A nanobody against an archaeal DsbA family protein

The surface this nanobody covers is made mostly of helices and loops, where nonpolar side chains lie among polar groups and exposed backbone. It belongs to a DsbA family protein from a Candidatus Helarchaeota archaeon. All structures and outcomes here are computer predictions, untested by experiment.

Target sequence: MQPIKVVIFSDYLCPFCFLANEIVKRIKKKFNLNVIWRPYDLHPVRSMMPPIDSPYIKMAWLNVQRLAKENNIEIKLPSYLSLSRKALETAEFAREYSVFNECHNRIFNAYFLEGKDIENEKTLLEIVKELKLDLEELKQKWKEETYYNAIKNSIRELHSVGITAVPAFFIGNEKQRIMVGVHPQEQLEKVILKAQAEMEY

Starting nanobody: QVQLQESGGGLVQPGGSLRLSCAASGDILSILTMGWYRQSPGKQRELVATINFYGFTYHVYSVKGRFTISRENAKNAWYLQMNSLKPEDTGVYYCHAIEQGQPPSWGQGTQVTVSS

Folding the sequences together gives this model.
Amino acid sequence: MQPIKVVIFSDYLCPFCFLANEIVKRIKKKFNLNVIWRPYDLHPVRSMMPPIDSPYIKMAWLNVQRLAKENNIEIKLPSYLSLSRKALETAEFAREYSVFNECHNRIFNAYFLEGKDIENEKTLLEIVKELKLDLEELKQKWKEETYYNAIKNSIRELHSVGITAVPAFFIGNEKQRIMVGVHPQEQLEKVILKAQAEMEY
Amino acid sequence: QVQLQESGGGLVQPGGSLRLSCAASGDILSILTMGWYRQSPGKQRELVATINFYGFTYHVYSVKGRFTISRENAKNAWYLQMNSLKPEDTGVYYCHAIEQGQPPSWGQGTQVTVSS
């Protein structure tokens, strides 16, 4: 049976994307999926970053903690907001070497389980070293901004279909169903089953 | 699922200002992003600005520096402050919400007309 394509736009700054990744890992054990993660940079500019104690952040943390509990997912909310561009670029670098998923999970865990700063190059270089990728090559890719236009194009693509939030799911091989935000595992599974049924003509 | 109601549209001269409001009711904590879209005569609906759950804002290039999206949590309301209005800003402005586990929500729209 052909795998069901699942395209997911995501940012490593986003705790809802961390929750979605944990749910997707559970679903991948039950279904034959081709999961493709696309980058999205929620906040590329430090000077516009809200303070960690702002009402916006406090409300976001309450919602994330509620959803994490409802889905039985461990999360440690960070005490600071990292810029995620280099982390997103690092995952694209790992994609070229066929270790995207490993890198993707390590970056999320570094930020939301281990309390590490994913803006810090040392953190990202340690991850790349664990994956046996070339550290000097990654540093050069950052300096050259090799993946920056791909990230910006990914954002424009999502915006062009009227979606301005992540995580955003596009599920199906020919007819895609769109789901935005963290969804219960059962709800995602129902959409996947419907996509499978439609492939049978 | 949230319900959205816009207000604040009207007729204004070029260079003038308007403030659009969007009031939300229902499960407001489910909202990931609020936004404003507009539809000019003969054109498709297009994004104008968003504010997300962290409070981060995005404005399309054509309105950047002139329009400001903002959020008032205590009133469950979002605003679009529109300054230095141009005739090309004329259209129907829609409030839009993207929320967890729901189809997107739209307001019914409010007309903005910029003409002398």

Numbering runs sequentially along each chain, not by an antibody scheme. Each trial makes one or two swaps in the running best and is compared with it.

What is the expected affinity change for L29D with Q100N? A large decrease. The binder's Leu29, in CDR1, hydrogen-bonds through its backbone to target Asn63, while its Gln100, in CDR3, rests against target Gly181 and Val182 and bonds to the Val182 backbone. The variant has no reliable placement. The new charge or asparagine's shorter reach could be responsible.

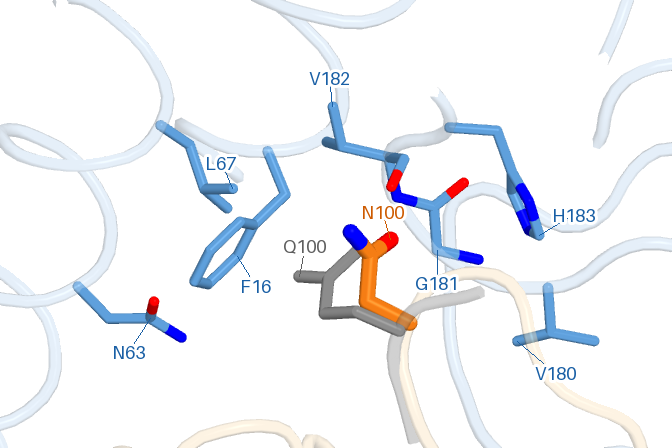
Q100N near target Gly181 and Val182, with the variant laid onto the earlier pose, the old side chain gray, the new one orange and target residues blue. In every panel, a dashed line is a polar contact in that particular model; the text follows the consensus of the predictions, so the two can differ.

After F53Y, how well does the nanobody bind? Probably less well than before. Its Phe53, in CDR2, lies against target Pro15, Phe16 and Ala60, and tyrosine keeps only the last two. The added hydroxyl may be unwelcome on this nonpolar patch.

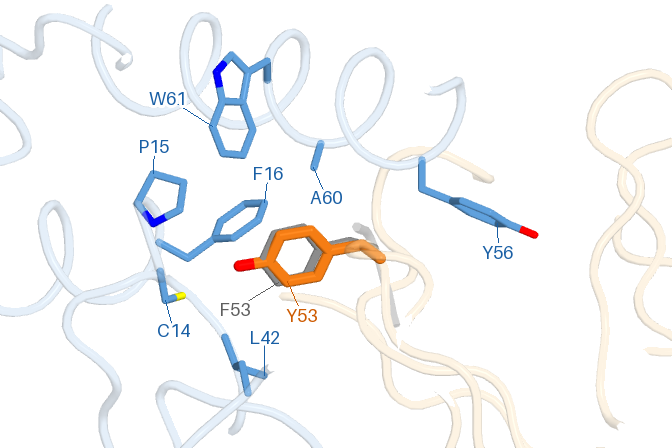
F53Y beside target Pro15, Phe16 and Ala60.

Is it true that F56S with I98L would leave binding unaffected? No, binding is predicted to rise. In CDR2, binder Phe56 touches target Leu13, His43, Met49 and Pro50. Serine keeps His43 and adds a hydrogen bond to the backbone of target Leu42, while binder Tyr54 gains a backbone bond to His43. In CDR3, Leu98 retains only target Val180 from isoleucine's broader contacts. A small polar residue may let CDR2 settle against the target loop, but neither swap is tested alone. Both enter the running best.

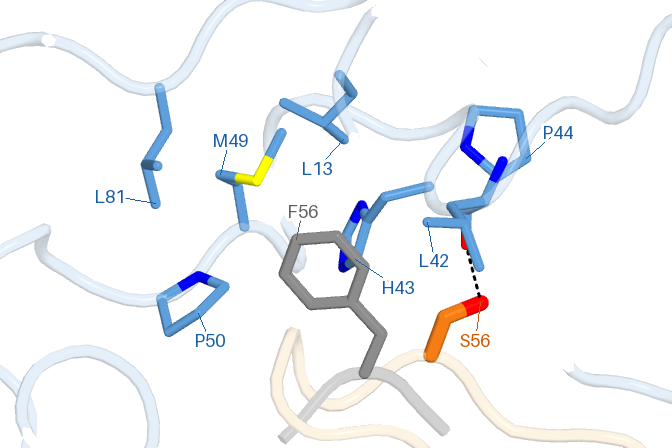
F56S beside target Leu42, His43, Met49 and Pro50.

Which way does predicted binding move with L29A and T33I? Sharply downward. In CDR1, binder Leu29 contacts target Met59 and Asn63, and binder Thr33 grazes target Thr164 and Ala165. Alanine removes nonpolar bulk and isoleucine replaces a hydroxyl with more of it. The variant cannot be placed with confidence, so the cause stays open.

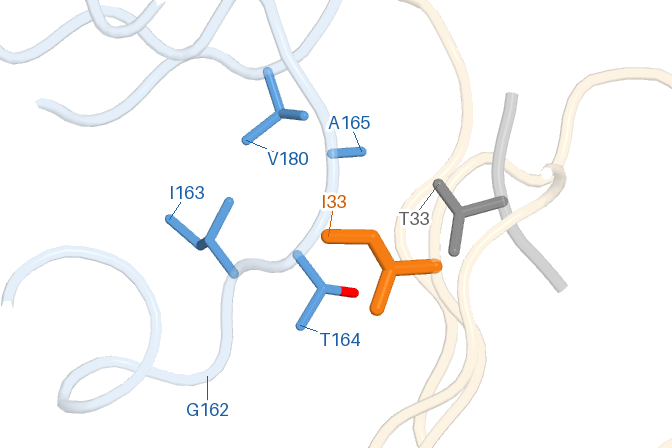
T33I near target Thr164 and Ala165.

What change in affinity is expected from T50H with Y58Q? A large decrease. Both sit in CDR2. Binder Thr50 hydrogen-bonds to target Thr164, whereas histidine merely leans on it. Binder Tyr58 covers target His159 and Thr164, whereas glutamine only brushes target Pro44. The nanobody shifts, perhaps because it loses support on this side.

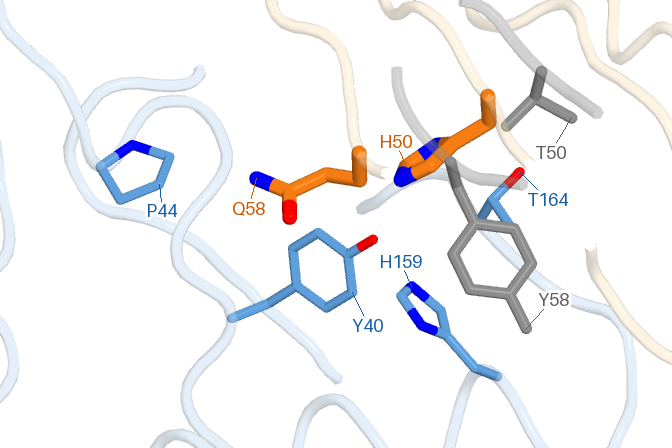
T50H and Y58Q with target Pro44, His159 and Thr164.

After Y58Q alone, how well does it bind? Probably far less well. Without the binder's ring against target His159 and Thr164, no dependable pose emerges. A flexible amide seems a poor substitute for a flat aromatic face, and this swap could account for the previous result by itself.

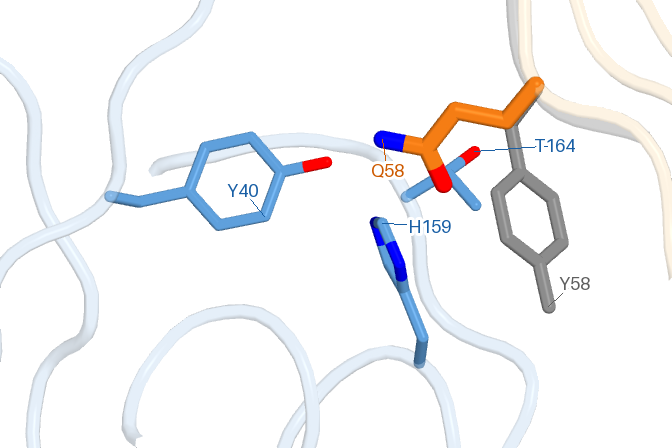
Y58Q near target His159 and Thr164, with the variant laid onto the earlier pose.

Would Q100T leave binding unaffected? No, it is predicted to drop steeply. Binder Gln100 now lies along target Phe16 and Leu67 while bonding to the Val182 backbone. With threonine, the nanobody's position becomes uncertain. Like asparagine earlier, it is polar but shorter, which suggests that reach matters here.

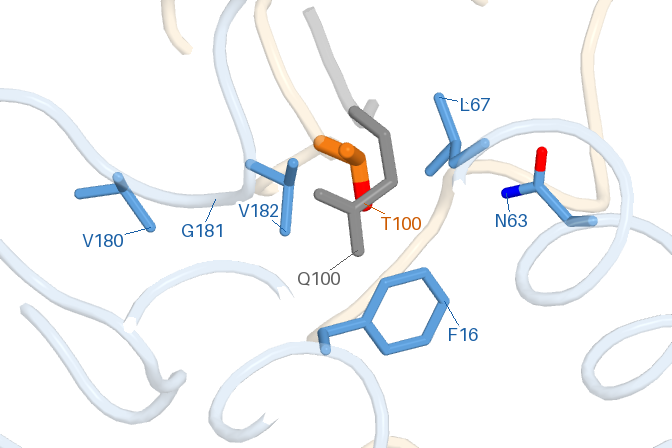
Q100T among target Phe16, Leu67 and Val182.

In which direction do F53M and Y58L take predicted binding? Far downward. Binder Phe53 sits on target Phe16, Ile57 and Ala60, but methionine finds no lasting contact. Binder Leu58 keeps target His159 and loses Thr164. Both replacements are nonpolar, so ring shape may matter beyond greasiness, though their separate costs are unknown.

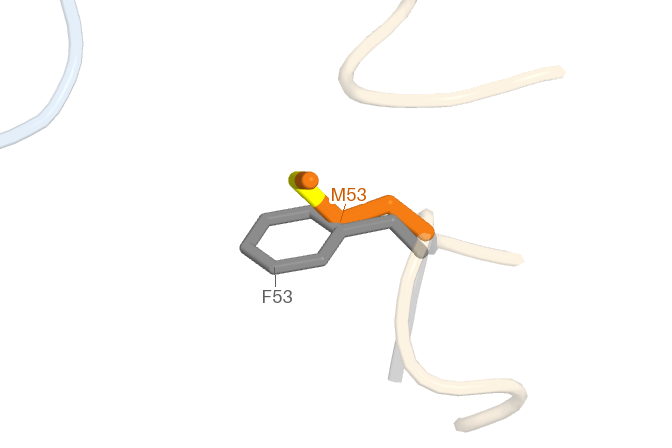
F53M, with the old binder laid onto the new pose and no target residue close enough to draw.

What is the expected affinity change for L32I with F53E? A large decrease. Binder Leu32, in CDR1, rests on target Phe16 and Ala165. The variant docks differently, with Ile32 skimming target Ile163, Ile178 and Val180, and Glu53 holding no stable contact. Burying a charge on the patch that binder Phe53 covers is probably costly, and isoleucine's different branching may contribute.

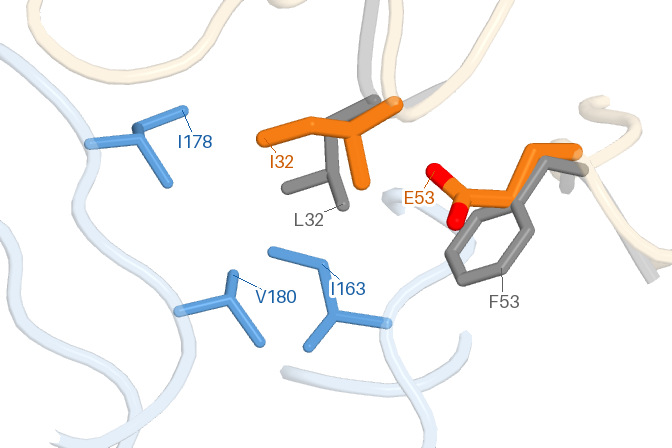
L32I and F53E with target Ile163, Ile178 and Val180, the old binder laid onto the new pose.

After T50F, how well does the nanobody bind? Probably better than before. Binder position 50 gives up its hydrogen bond to target Thr164 and lays a ring against both Thr164 and His159. Binder Thr33 now bonds to Thr164 and packs against it and Ala165. The added packing and replacement bond plausibly outweigh the losses, which include binder Leu29's bond to target Asn63. T50F joins the running best.

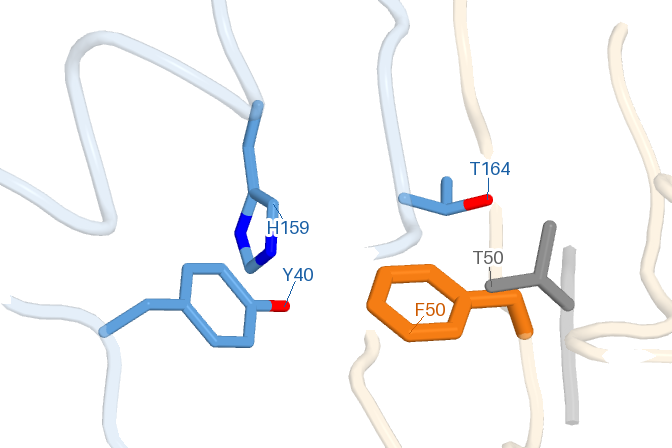
T50F beside target His159 and Thr164.

Is it true that S30V would leave binding unaffected? Yes, essentially, according to the prediction. Binder Ser30, in CDR1, hardly reaches target Asn63, while valine settles against both Asn63 and Ala60. The extra contact brings no clear benefit, and the running best stays as it is.

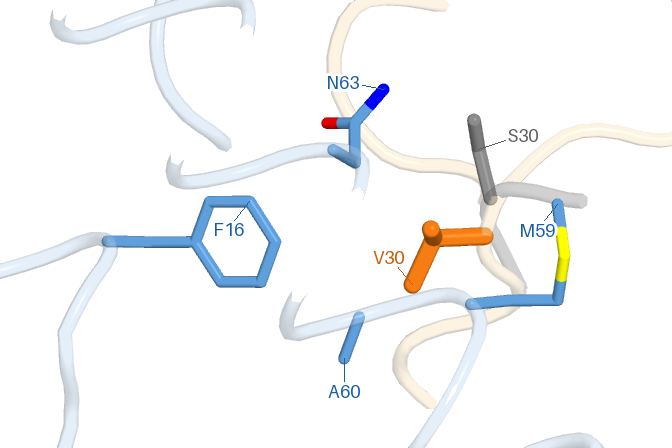
S30V beside target Ala60 and Asn63.

Which way does predicted binding go with L29W and G55L? Steeply downward. Binder Leu29 only grazes target Met59, whereas tryptophan packs on Met59 and Tyr56 and restores the backbone bond to Asn63. In CDR2, binder Gly55 brushes target His43, whereas leucine meets target Pro50 and Tyr56. These gains do not explain the outcome. Elsewhere, binder Tyr37 and Leu98 lose packing on target Gly162 and Val180 respectively, so the added bulk may disturb the overall fit.

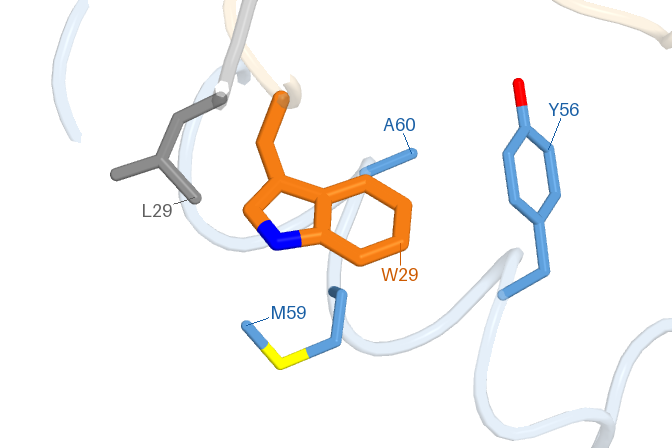
L29W beside target Tyr56, Met59 and Ala60.

What affinity change is expected from S30V with F50S? An increase. Binder Val30 again meets target Ala60 and Asn63. Binder Ser50 gives up the ring's contact with target His159 but hydrogen-bonds to Thr164, and binder Tyr54 gains a bond to target Trp61. Since S30V alone changes little, the gain probably depends on serine, possibly together with valine. A hydroxyl smaller than the original threonine's side chain allows may fit Thr164 more easily. Both swaps enter the running best.

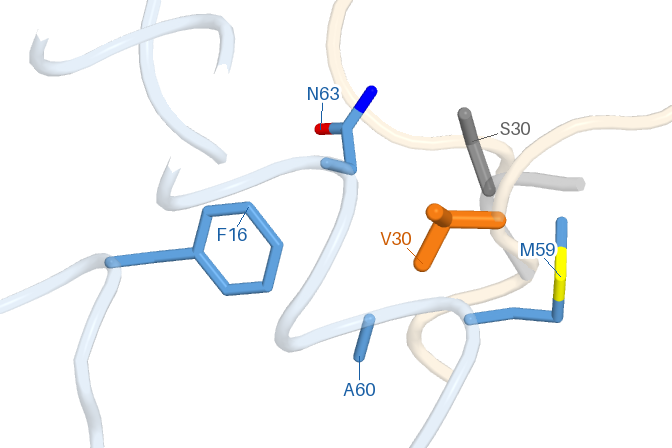
S30V with target Met59, Ala60 and Asn63.

After Y54A, how well does it bind? Probably about as well as before. Binder Tyr54, in CDR2, nestles among target Leu13, Leu42, His43, Ile57, Trp61 and Leu81, bonding to Trp61 and the Leu13 backbone. Alanine keeps only the Leu42 and His43 contacts, including the backbone bond to His43. New packing by binder Val30, Asn52 and Phe53 may compensate, but the contacts do not fully explain the tolerance. The swap is not kept.

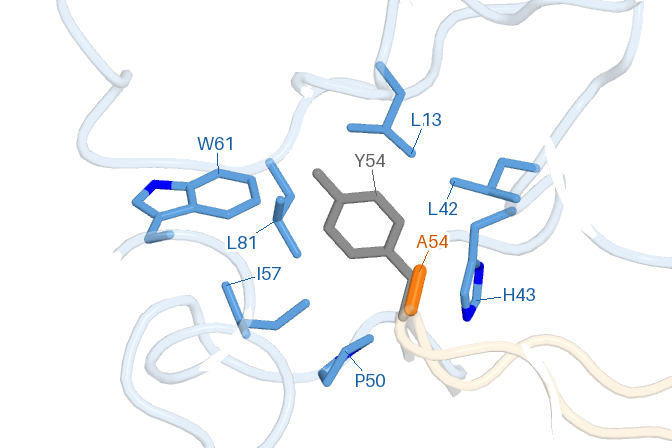
Y54A among target Leu13, Leu42, His43, Ile57, Trp61 and Leu81.

Would L32E with F53A leave binding unaffected? No, a large drop is predicted. Binder Leu32 and Phe53 both press on target Phe16, and on Ala165 and Ala60 respectively. In the shifted pose, Glu32 only skims the target, Ala53 meets target Tyr56 instead, and binder Val30 loses target Ala60 and Asn63. Adding a charge while removing a ring likely spoils the nonpolar cover over Phe16.

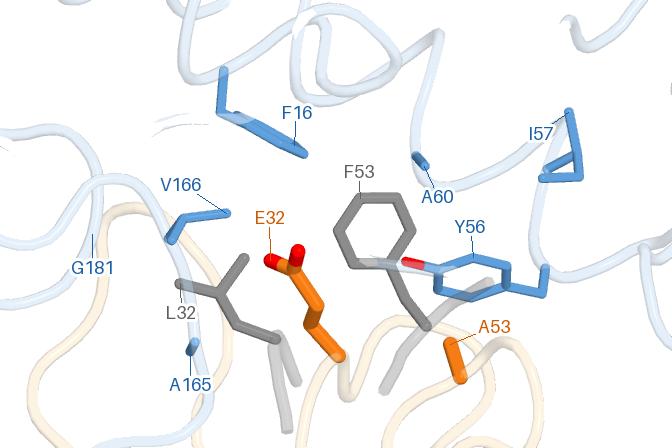
L32E and F53A with target Phe16, Tyr56, Ala60 and Ala165.

The best design overall carries S30V, T50S, F56S and I98L. It has a confidently modelled interface and is predicted to bind far better than the starting nanobody.

Final sequence: QVQLQESGGGLVQPGGSLRLSCAASGDILVILTMGWYRQSPGKQRELVASINFYGSTYHVYSVKGRFTISRENAKNAWYLQMNSLKPEDTGVYYCHALEQGQPPSWGQGTQVTVSS

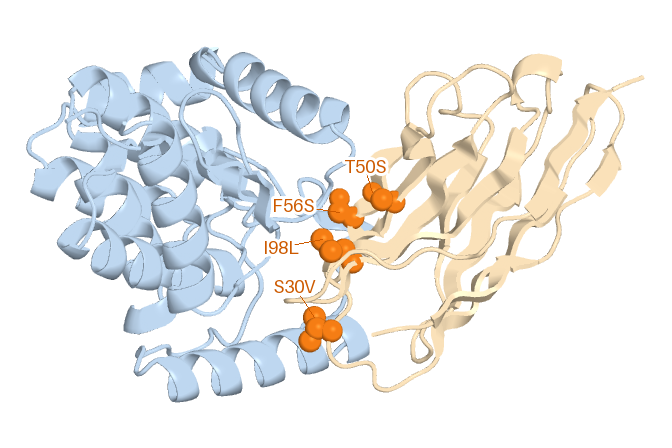
The whole final complex, with the target pale blue, the binder pale orange and side chains that differ from the start as orange spheres.

What does this target want from a binder? The predictions favor nonpolar cover around target Phe16, supplied by binder Phe53 and Leu32, although position 32 is changed only alongside 53. They favor a tyrosine ring at binder position 58 against target His159, and glutamine's long reach at 100 to the backbone of target Val182.

Along the target's loops, they favor small hydroxyl-bearing residues: binder Thr33 and Ser50 at target Thr164, and Ser56, introduced together with Leu98, at the backbone of target Leu42. Phenylalanine also serves at binder position 50, while position 30 accepts serine or valine and position 54 tolerates alanine.

The predictions argue against replacing the rings at binder positions 53 and 58 or shortening Gln100. Charges at 29 or 32 and bulk at 29 and 55 also fare badly, though only paired swaps test them. More contact alone is no guarantee of better predicted binding.